# Design review: an antibody Fv against acylphosphatase

A threonine at the end of an acid-rich helix marks this site on acylphosphatase from Halobacteroidaceae. A short loop follows it, and a neighbouring helix presents lysines and a phenylalanine.

Target sequence: MSTTSAIKAVVKGRVQGVGYRAFTHQKATKLGLRGYVRSSDGNEVEVIAEGEKESLEELVDLLETGPTRAEINEVKWEWIDATDDYIRFAIKY

Starting Fv: VH: QVQLVQSGAEVKKPGASVKVSCKAFGYTSTSYFMHWVRQAPGQGLEWVGWIYPSDGMTNYAQKFQGRVTMTRDTSISTAYMELSRLRSDDTAVYYCARKSAPIKAADIWGQGTMVTVSS VL: DIQMTQSPSSVSASVGDRVTIACRASESINTKVNWYQQRPGKAPQLLIYANSNLQSGVPSRFSGSGSGTDFTLTINSLQPEDFATYYCQQFYGRYATFGGGTKLEIK

Backbone model:
């Protein structure tokens, strides 16, 4: 039985060109989470993360905070089924 | 039992500094943002800033930039707020408050530390 | 900076009354509006989080509602222990903002 949880998050606002992906990578890695962060069309960033439920809740709070230069308008997120397909947390292009 | 215990009341002169401590009990302090909020006598709540104890990341309200420093000692689960160049209008009760990640609200508050600034 | 404006600044009401307190954000935000109760001489206590969810132990006579920039705390059937000051608050990105407070006095 898997104890792994997962989330999908979409972050809207001034979140590209402000170090958001590097911030997310650093925090998710330190939390022991796996998955990815990438820029998507518009001024959005997409995050998929898998791991411990409590660490994922902490990641969401960090996503809503962001790095100094970011302006976060909205973080839409949801619990999703874990795939267990990721071996690390990566920045995707 | 989860609680935050703050250091005792302080009386300071204008121009001095004060350092208030906030010790966390009953939870893992590195997993939660710690906020500082002050309240002048008869006035409302005013946000001062936050620290994320895991790595020491901070953010301060613009009004306090350059005068406030927030630090922590994770070995004793304690956060600190230091306010310098005190003025009489810094007289207030200073609260620490934990932000709960699941509910995104300040669910645990310290008892408050009265700081009085008078000549 | 996002401002949170509360109204009224004070209200006087009788036990059993329905009281409504308003909070307005200066711009539309992804709102996790929280409400706190502060009794005289005490630290604030969380009452409602994420706009409409009651914190554990809070009586069901308290409710929160709203959308966009306008939010409301409602107290149905006011009790003597409810006289206190109420604050709305939000966390927005890297900042937090409190409303100015509403003092509820019982006639």
């Amino acid at each position: 039985m898997s104890t792994t949880s997962a989330i999908k998050a979409v972050v809207k606002g001034r979140v590209q060109g402000v170090g958001y992906r590097a911030f997310t990578h650093q925090k998710a890695t330190k939390l022991g989470l796996r998955g990815y962060v990438r820029s998507s069309d518009g001024n959005e960033v997409e995050v998929i993360a898998e791991g411990e439920k409590e660490s994922l809740e902490e990641l969401v709070d960090l996503l809503e905070t962001g790095p100094t230069r970011a302006e976060i308008n909205e973080v839409k997120w949801e619990w999703i089924d874990a795939t267990d397909d990721y071996i690390r947390f990566a920045i995707k292009y | 039992q989860v609680q935050l215990v703050q250091s005792g009341a302080e009386v300071k002169k204008p121009g001095a500094s004060v350092k208030v401590s906030c010790k966390a009990f009953g939870y893992t302090s590195t997993s939660y943002f710690m906020h500082w909020v002050r309240q002048a006598p008869g006035q409302g709540l005013e946000w001062v800033g936050w620290i994320y104890p895991s790595d020491g990341m901070t953010n301060y309200a613009q009004k306090f930039q350059g005068r406030v420093t927030m630090t922590r000692d994770t070995s004793i689960s304690t956060a600190y707020m230091e306010l310098s160049r005190l003025r009489s209008d810094d007289t207030a009760v200073y609260y620490c408050a934990r932000k709960s990640a699941p509910i995104k609200a300040a669910d645990i508050w310290g008892q408050g530390t009265m700081v009085t600034v008078s000549s | 900076d996002i401002q949170m404006t509360q109204s009224p600044s004070s209200v006087s009401a009788s036990v059993g009354d329905r009281v409504t307190i308003a909070c307005r954000a200066s711009e539309s935000i992804n709102t996790k509006v929280n409400w706190y109760q502060q009794r005289p001489g005490k630290a604030p206590q969380l009452l409602i989080y994420a706009n409409s969810n009651l914190q554990s132990g809070v009586p069901s006579r308290f409710s929160g509602s709203g959308s966009g920039t306008d939010f409301t705390l409602t107290i149905n059937s006011l009790q003597p222990e409810d006289f206190a000051t109420y604050y709305c608050q939000q966390f927005y990105g890297r900042y937090a903002t409190f409303g100015g407070g509403t003092k509820l006095e019982i006639k």

All structures and binding effects here are model predictions, and experiments could show something different. Binder residues carry H: or L: for the heavy or light chain, numbered sequentially along each, while target residues have no prefix. Each variant is made from the incumbent, the best design so far.

## The target loop and the charged pairs

L:Arg94→Leu, in CDR-L3, is predicted to diminish binding sharply. The arginine lies against Thr65, Pro67 and Thr68 and hydrogen-bonds to the backbone of Gly66. Leucine is shorter and its side chain cannot donate that bond, which may explain the loss, although the variant has no reliable pose to inspect.

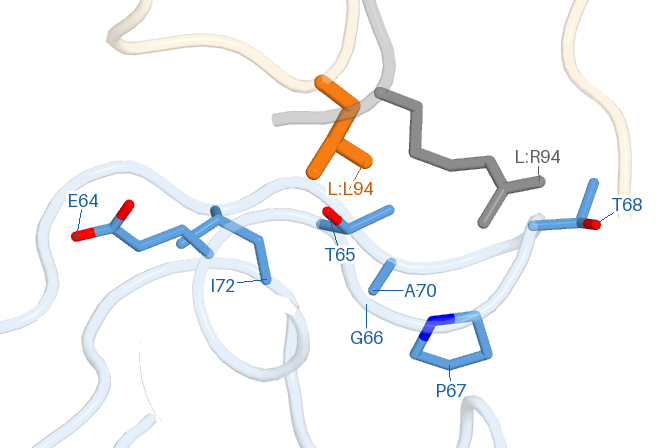
L:Arg94→Leu overlaid on the earlier pose near Thr65, Gly66, Pro67 and Thr68, with the old side chain gray, the new one orange and target residues blue. Here and below, any dashes link polar atoms that lie close in one sampled model; some don't hold up in repeat predictions, and the text doesn't count them.

With L:Arg94→Ile, binding is again predicted to diminish greatly. No dependable placement emerges to replace the arginine's loop contacts. A differently branched hydrocarbon also failing suggests that this loop needs more than nonpolar surface.

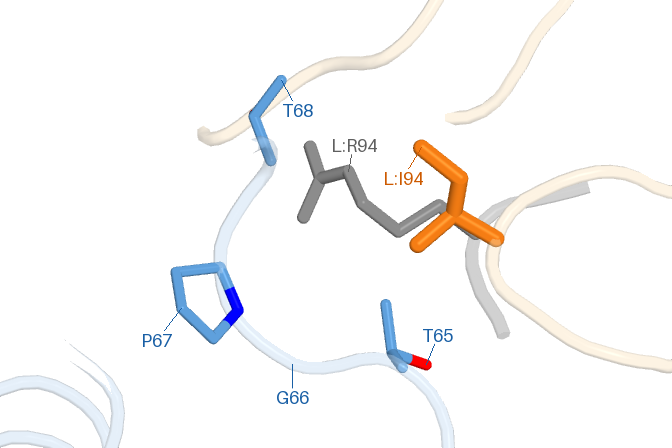
L:Arg94→Ile beside target Thr65, Gly66, Pro67 and Thr68.

H:Lys99→Tyr, in CDR-H3, is also predicted to diminish binding heavily. The lysine rests against Asp61 on the acidic helix and forms a salt bridge with it. The tyrosine complex is too uncertain to read, so lost charge and the bulk of a rigid ring both remain possible causes.

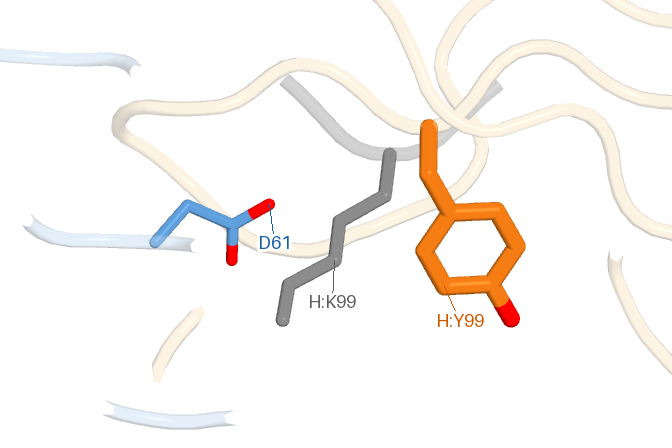
H:Lys99→Tyr beside target Asp61.

In CDR-H2, H:Asp55→Gln is predicted to diminish binding by a wide margin. Aspartate pairs with Lys27 on the basic edge of this largely acidic site. Neutral glutamine cannot form that salt bridge, a plausible cost, though its own contacts cannot be assigned with confidence.

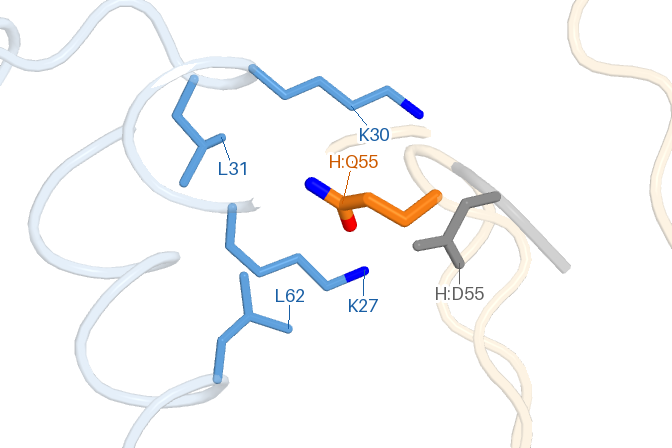
H:Asp55→Gln among target Lys27, Lys30, Leu31 and Leu62.

L:Arg94→His is predicted to diminish binding severely, and leaves the docking uncertain. Histidine can donate a hydrogen bond, but it is shorter than arginine and mostly neutral. Reaching the Gly66 backbone while lying along the loop may require arginine's length and guanidinium group.

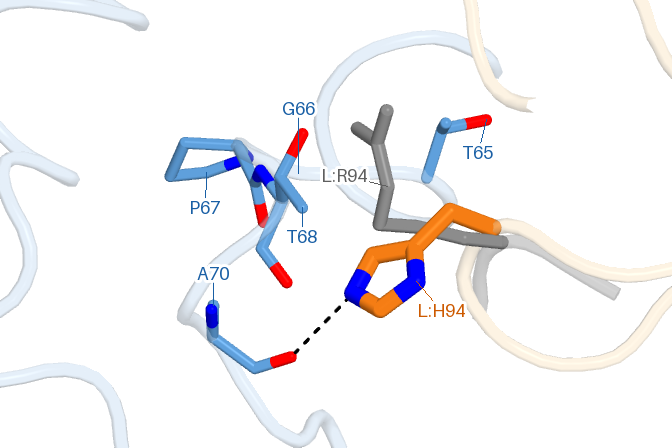
L:Arg94→His near target Thr65, Gly66, Pro67 and Thr68.

Combining H:Ser31→Arg and H:Phe33→Thr in CDR-H1 with L:Arg94→Asn is predicted to diminish binding steeply. In the incumbent, H:Ser31 grazes Glu58, H:Phe33 covers Asp61, Leu62 and Thr65, and L:Arg94 holds the loop. The variant yields no trustworthy pose. Losing L:Arg94 could be enough to explain this, but the mutations are not separated here. The starting design remains the incumbent.

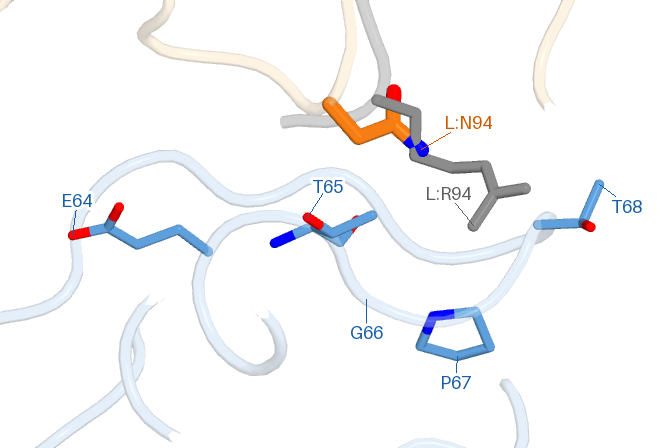
L:Arg94→Asn overlaid on the earlier pose, beside target Glu64 through Thr68.

## The acidic helix and its flanks

H:Lys104→Leu, in CDR-H3, is predicted to boost binding strongly and is carried forward. Lysine contacts Glu64 and forms a salt bridge with it, whereas leucine gives up the bridge and sits against both Asp61 and Glu64. Acidic side chains have carbon stems, and covering these may be worth more here than an ion pair that must compete with water.

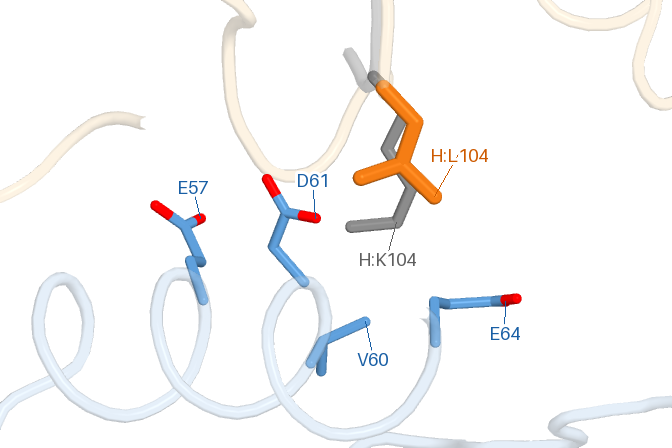
H:Lys104→Leu with target Glu57, Val60, Asp61 and Glu64.

On its own, H:Ser31→Arg is predicted to boost binding, and it joins the incumbent. Where serine only brushes Glu58, arginine forms salt bridges with Glu52, Glu54 and Glu58, lies against Glu54 and Glu58, and hydrogen-bonds to Ser55. A long cation appears well suited to this acidic cluster, a benefit that the earlier combined variant does not reveal.

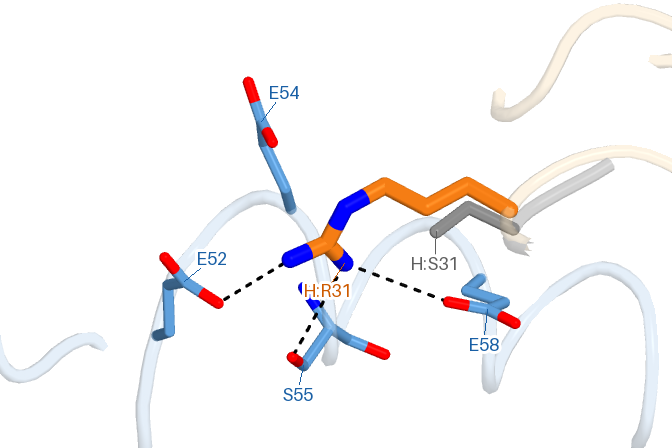
H:Ser31→Arg with target Glu52, Glu54, Ser55 and Glu58.

H:Asp55→Val is predicted to diminish binding greatly. Valine touches Lys30, but the salt bridge to Lys27 disappears, and nearby H:Met57 loses its contact with Phe23. Since polar glutamine and nonpolar valine both fare badly, the negative charge is probably what matters at this position.

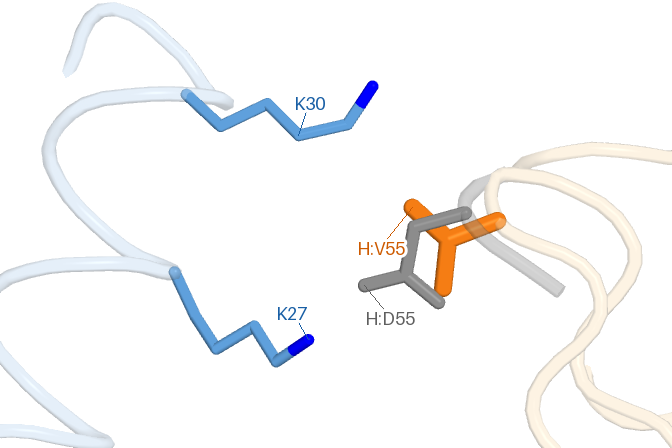
H:Asp55→Val beside target Lys27 and Lys30.

Together, H:Phe33→Ile, H:Ile103→Thr in CDR-H3 and L:Asn30→Tyr in CDR-L1 are predicted to diminish binding sharply. The phenylalanine's broad coverage of the helix shrinks to a faint touch on Thr65. H:Thr103 skims Asp61, where isoleucine has no stable partner, and L:Tyr30 replaces glancing contacts at Asn73 and Glu74 with packing and a hydrogen bond at Asn73.

Elsewhere, L:Tyr92 settles against Asn73, while H:Pro102 leaves Glu57 and L:Arg94 comes away from Thr65 and Pro67. Gains at the rim seem unable to repay losses at the centre, though no single mutation can be blamed.

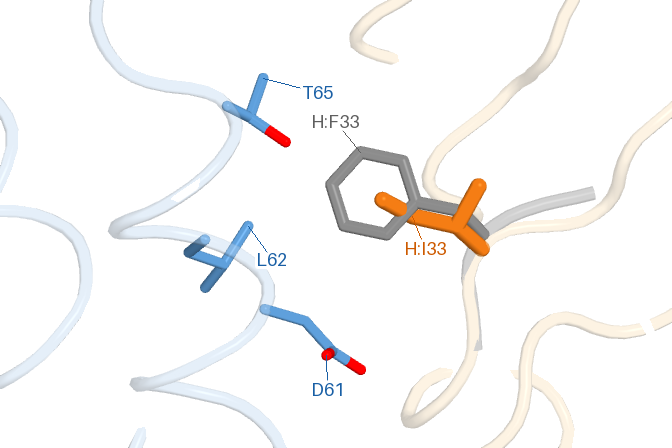
H:Phe33→Ile with target Asp61, Leu62 and Thr65.

The combination of H:Lys99→Gln, H:Leu104→Arg and, in CDR-L3, L:Tyr92→Leu is predicted to boost binding and becomes the incumbent. H:Gln99 replaces the salt bridge to Asp61 with a hydrogen bond. H:Arg104 gives up leucine's contact with Asp61, stays against Glu64 and hydrogen-bonds to Thr65. L:Leu92 rests on Asn73, whereas tyrosine only grazes Ile72 and Asn73, and H:Pro102 gains contact with Val60.

The credit belongs to the set. Still, a charge at H:99 is evidently dispensable in this setting, which points toward shape as the earlier problem with tyrosine there.

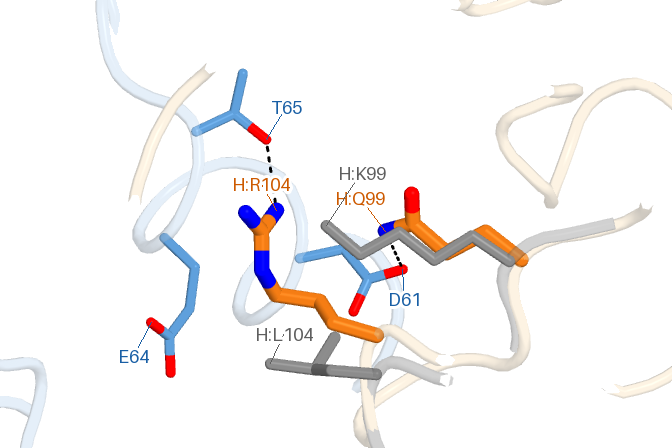
H:Leu104→Arg and H:Lys99→Gln with target Asp61, Glu64 and Thr65.

Making H:Arg31→Ser, H:Arg104→Lys and L:Leu92→Arg at once is predicted to diminish binding. Serine trades the network around Glu58 for a marginal touch, and lysine keeps to Glu64 without the hydrogen bond to Thr65. L:Arg92 still meets Asn73. The heavy-chain reversions are the likelier causes, since each restores a residue that fares worse in an earlier single comparison.

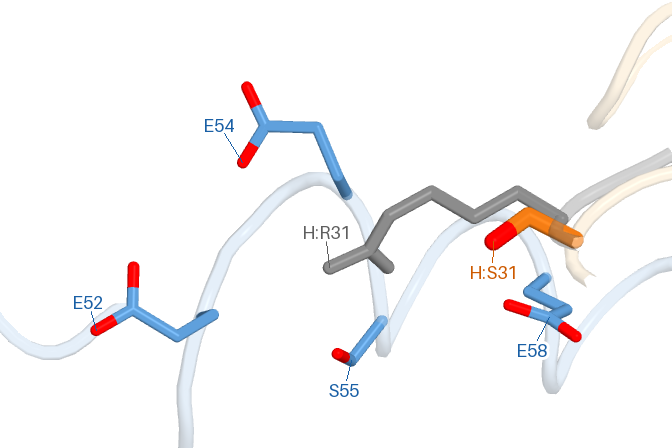
H:Arg31→Ser with target Glu52, Glu54, Ser55 and Glu58.

H:Arg104→Met leaves predicted binding about level, so arginine stays. Methionine loses the Thr65 hydrogen bond but lies across Asp61 and Glu64, as leucine does. H:Arg31 also loses its bridge to Glu54. The tie suggests that packing along the helix matters more at H:104 than positive charge.

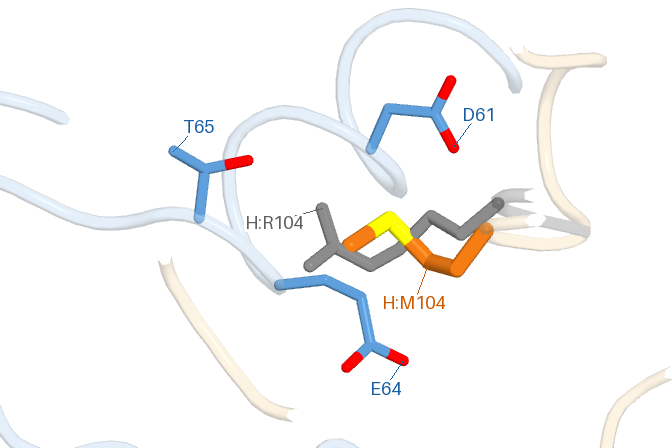
H:Arg104→Met with target Asp61, Glu64 and Thr65.

Predicted binding is essentially unchanged by H:Arg31→His, and the incumbent stands. Histidine packs against Glu58 and hydrogen-bonds to it, without arginine's links to Glu52, Glu54 and Ser55. Firm engagement of Glu58, which serine lacks, may therefore supply most of the benefit at this position.

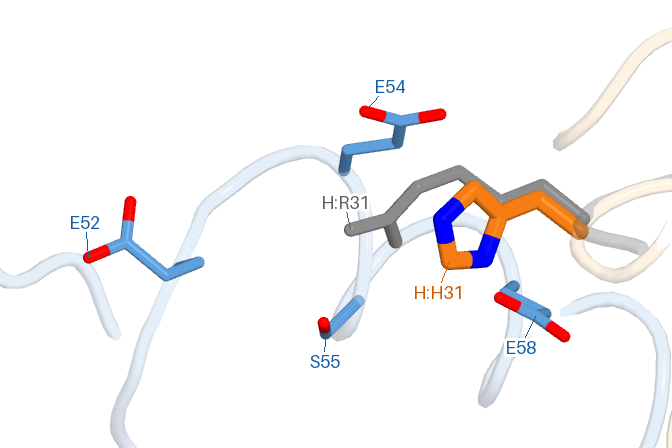
H:Arg31→His with target Glu52, Glu54, Ser55 and Glu58.

## The Phe23 patch and the neighbouring strand

H:Met57→Val, in CDR-H2, is predicted to diminish binding. Methionine extends to Phe23 and Lys27, while valine makes no lasting contact with the target. H:Ser54 gains a hydrogen bond to Lys30, but this apparently does not make up for the lost nonpolar reach.

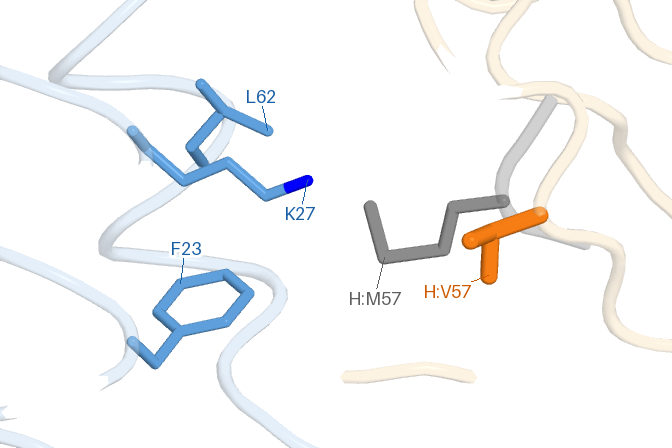
H:Met57→Val with target Phe23, Lys27 and Leu62.

L:Leu92→Val makes little difference to predicted binding and is not kept. Leucine's packing against Asn73 gives way to a light touch on Ile72, which suggests that this strand contact contributes little.

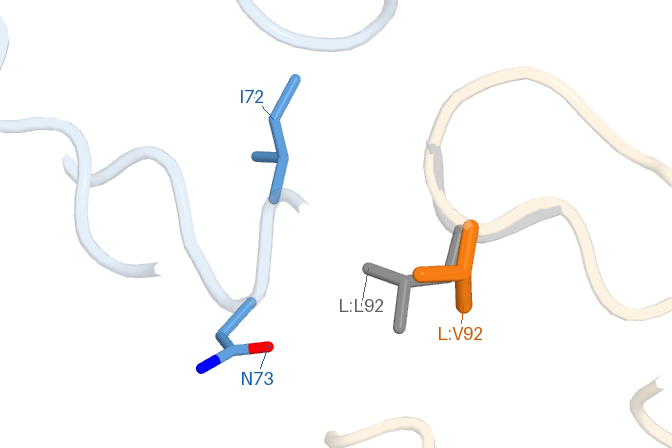
L:Leu92→Val beside target Ile72 and Asn73.

## The whole interface

The best design carries H:Ser31→Arg, H:Lys99→Gln, H:Lys104→Arg and L:Tyr92→Leu. Together they are predicted to boost binding greatly over the start, and the interface is modelled with confidence.

Final Fv: VH: QVQLVQSGAEVKKPGASVKVSCKAFGYTSTRYFMHWVRQAPGQGLEWVGWIYPSDGMTNYAQKFQGRVTMTRDTSISTAYMELSRLRSDDTAVYYCARQSAPIRAADIWGQGTMVTVSS VL: DIQMTQSPSSVSASVGDRVTIACRASESINTKVNWYQQRPGKAPQLLIYANSNLQSGVPSRFSGSGSGTDFTLTINSLQPEDFATYYCQQFLGRYATFGGGTKLEIK

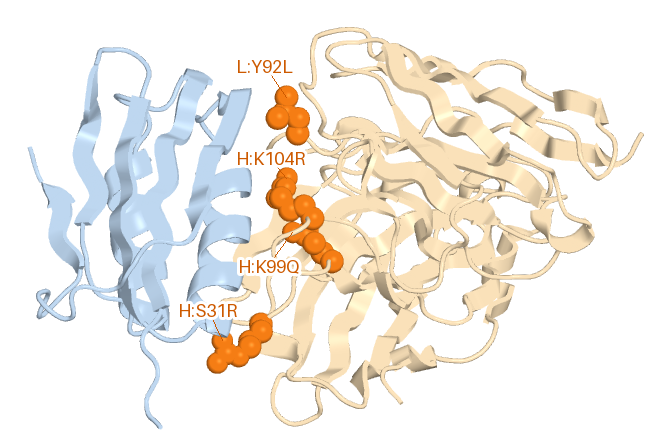
The final complex, with the target pale blue, the binder pale orange and side chains that differ from the start as orange spheres.

The predictions favor keeping L:Arg94 against the loop at Gly66, the negative charge of H:Asp55 opposite Lys27, and a long nonpolar side chain at H:57 reaching Phe23. The aromatics H:Phe33, H:Trp50 and H:Tyr52 cover the helix from Glu58 to Thr65, although none is tested alone.

Along that helix, the favored choices are arginine or histidine at H:31 to engage Glu58, a flexible hydrogen-bond donor such as glutamine or lysine at H:99 for Asp61, and leucine, methionine or arginine at H:104 to lie against Glu64. L:92 accepts leucine or valine.

The predictions argue against replacing L:Arg94 with shorter residues, neutralizing H:Asp55, shortening H:Met57, or placing tyrosine at H:99 or lysine at H:104. Despite the site's acidity, they favor side chains that fit its surface over positive charge alone.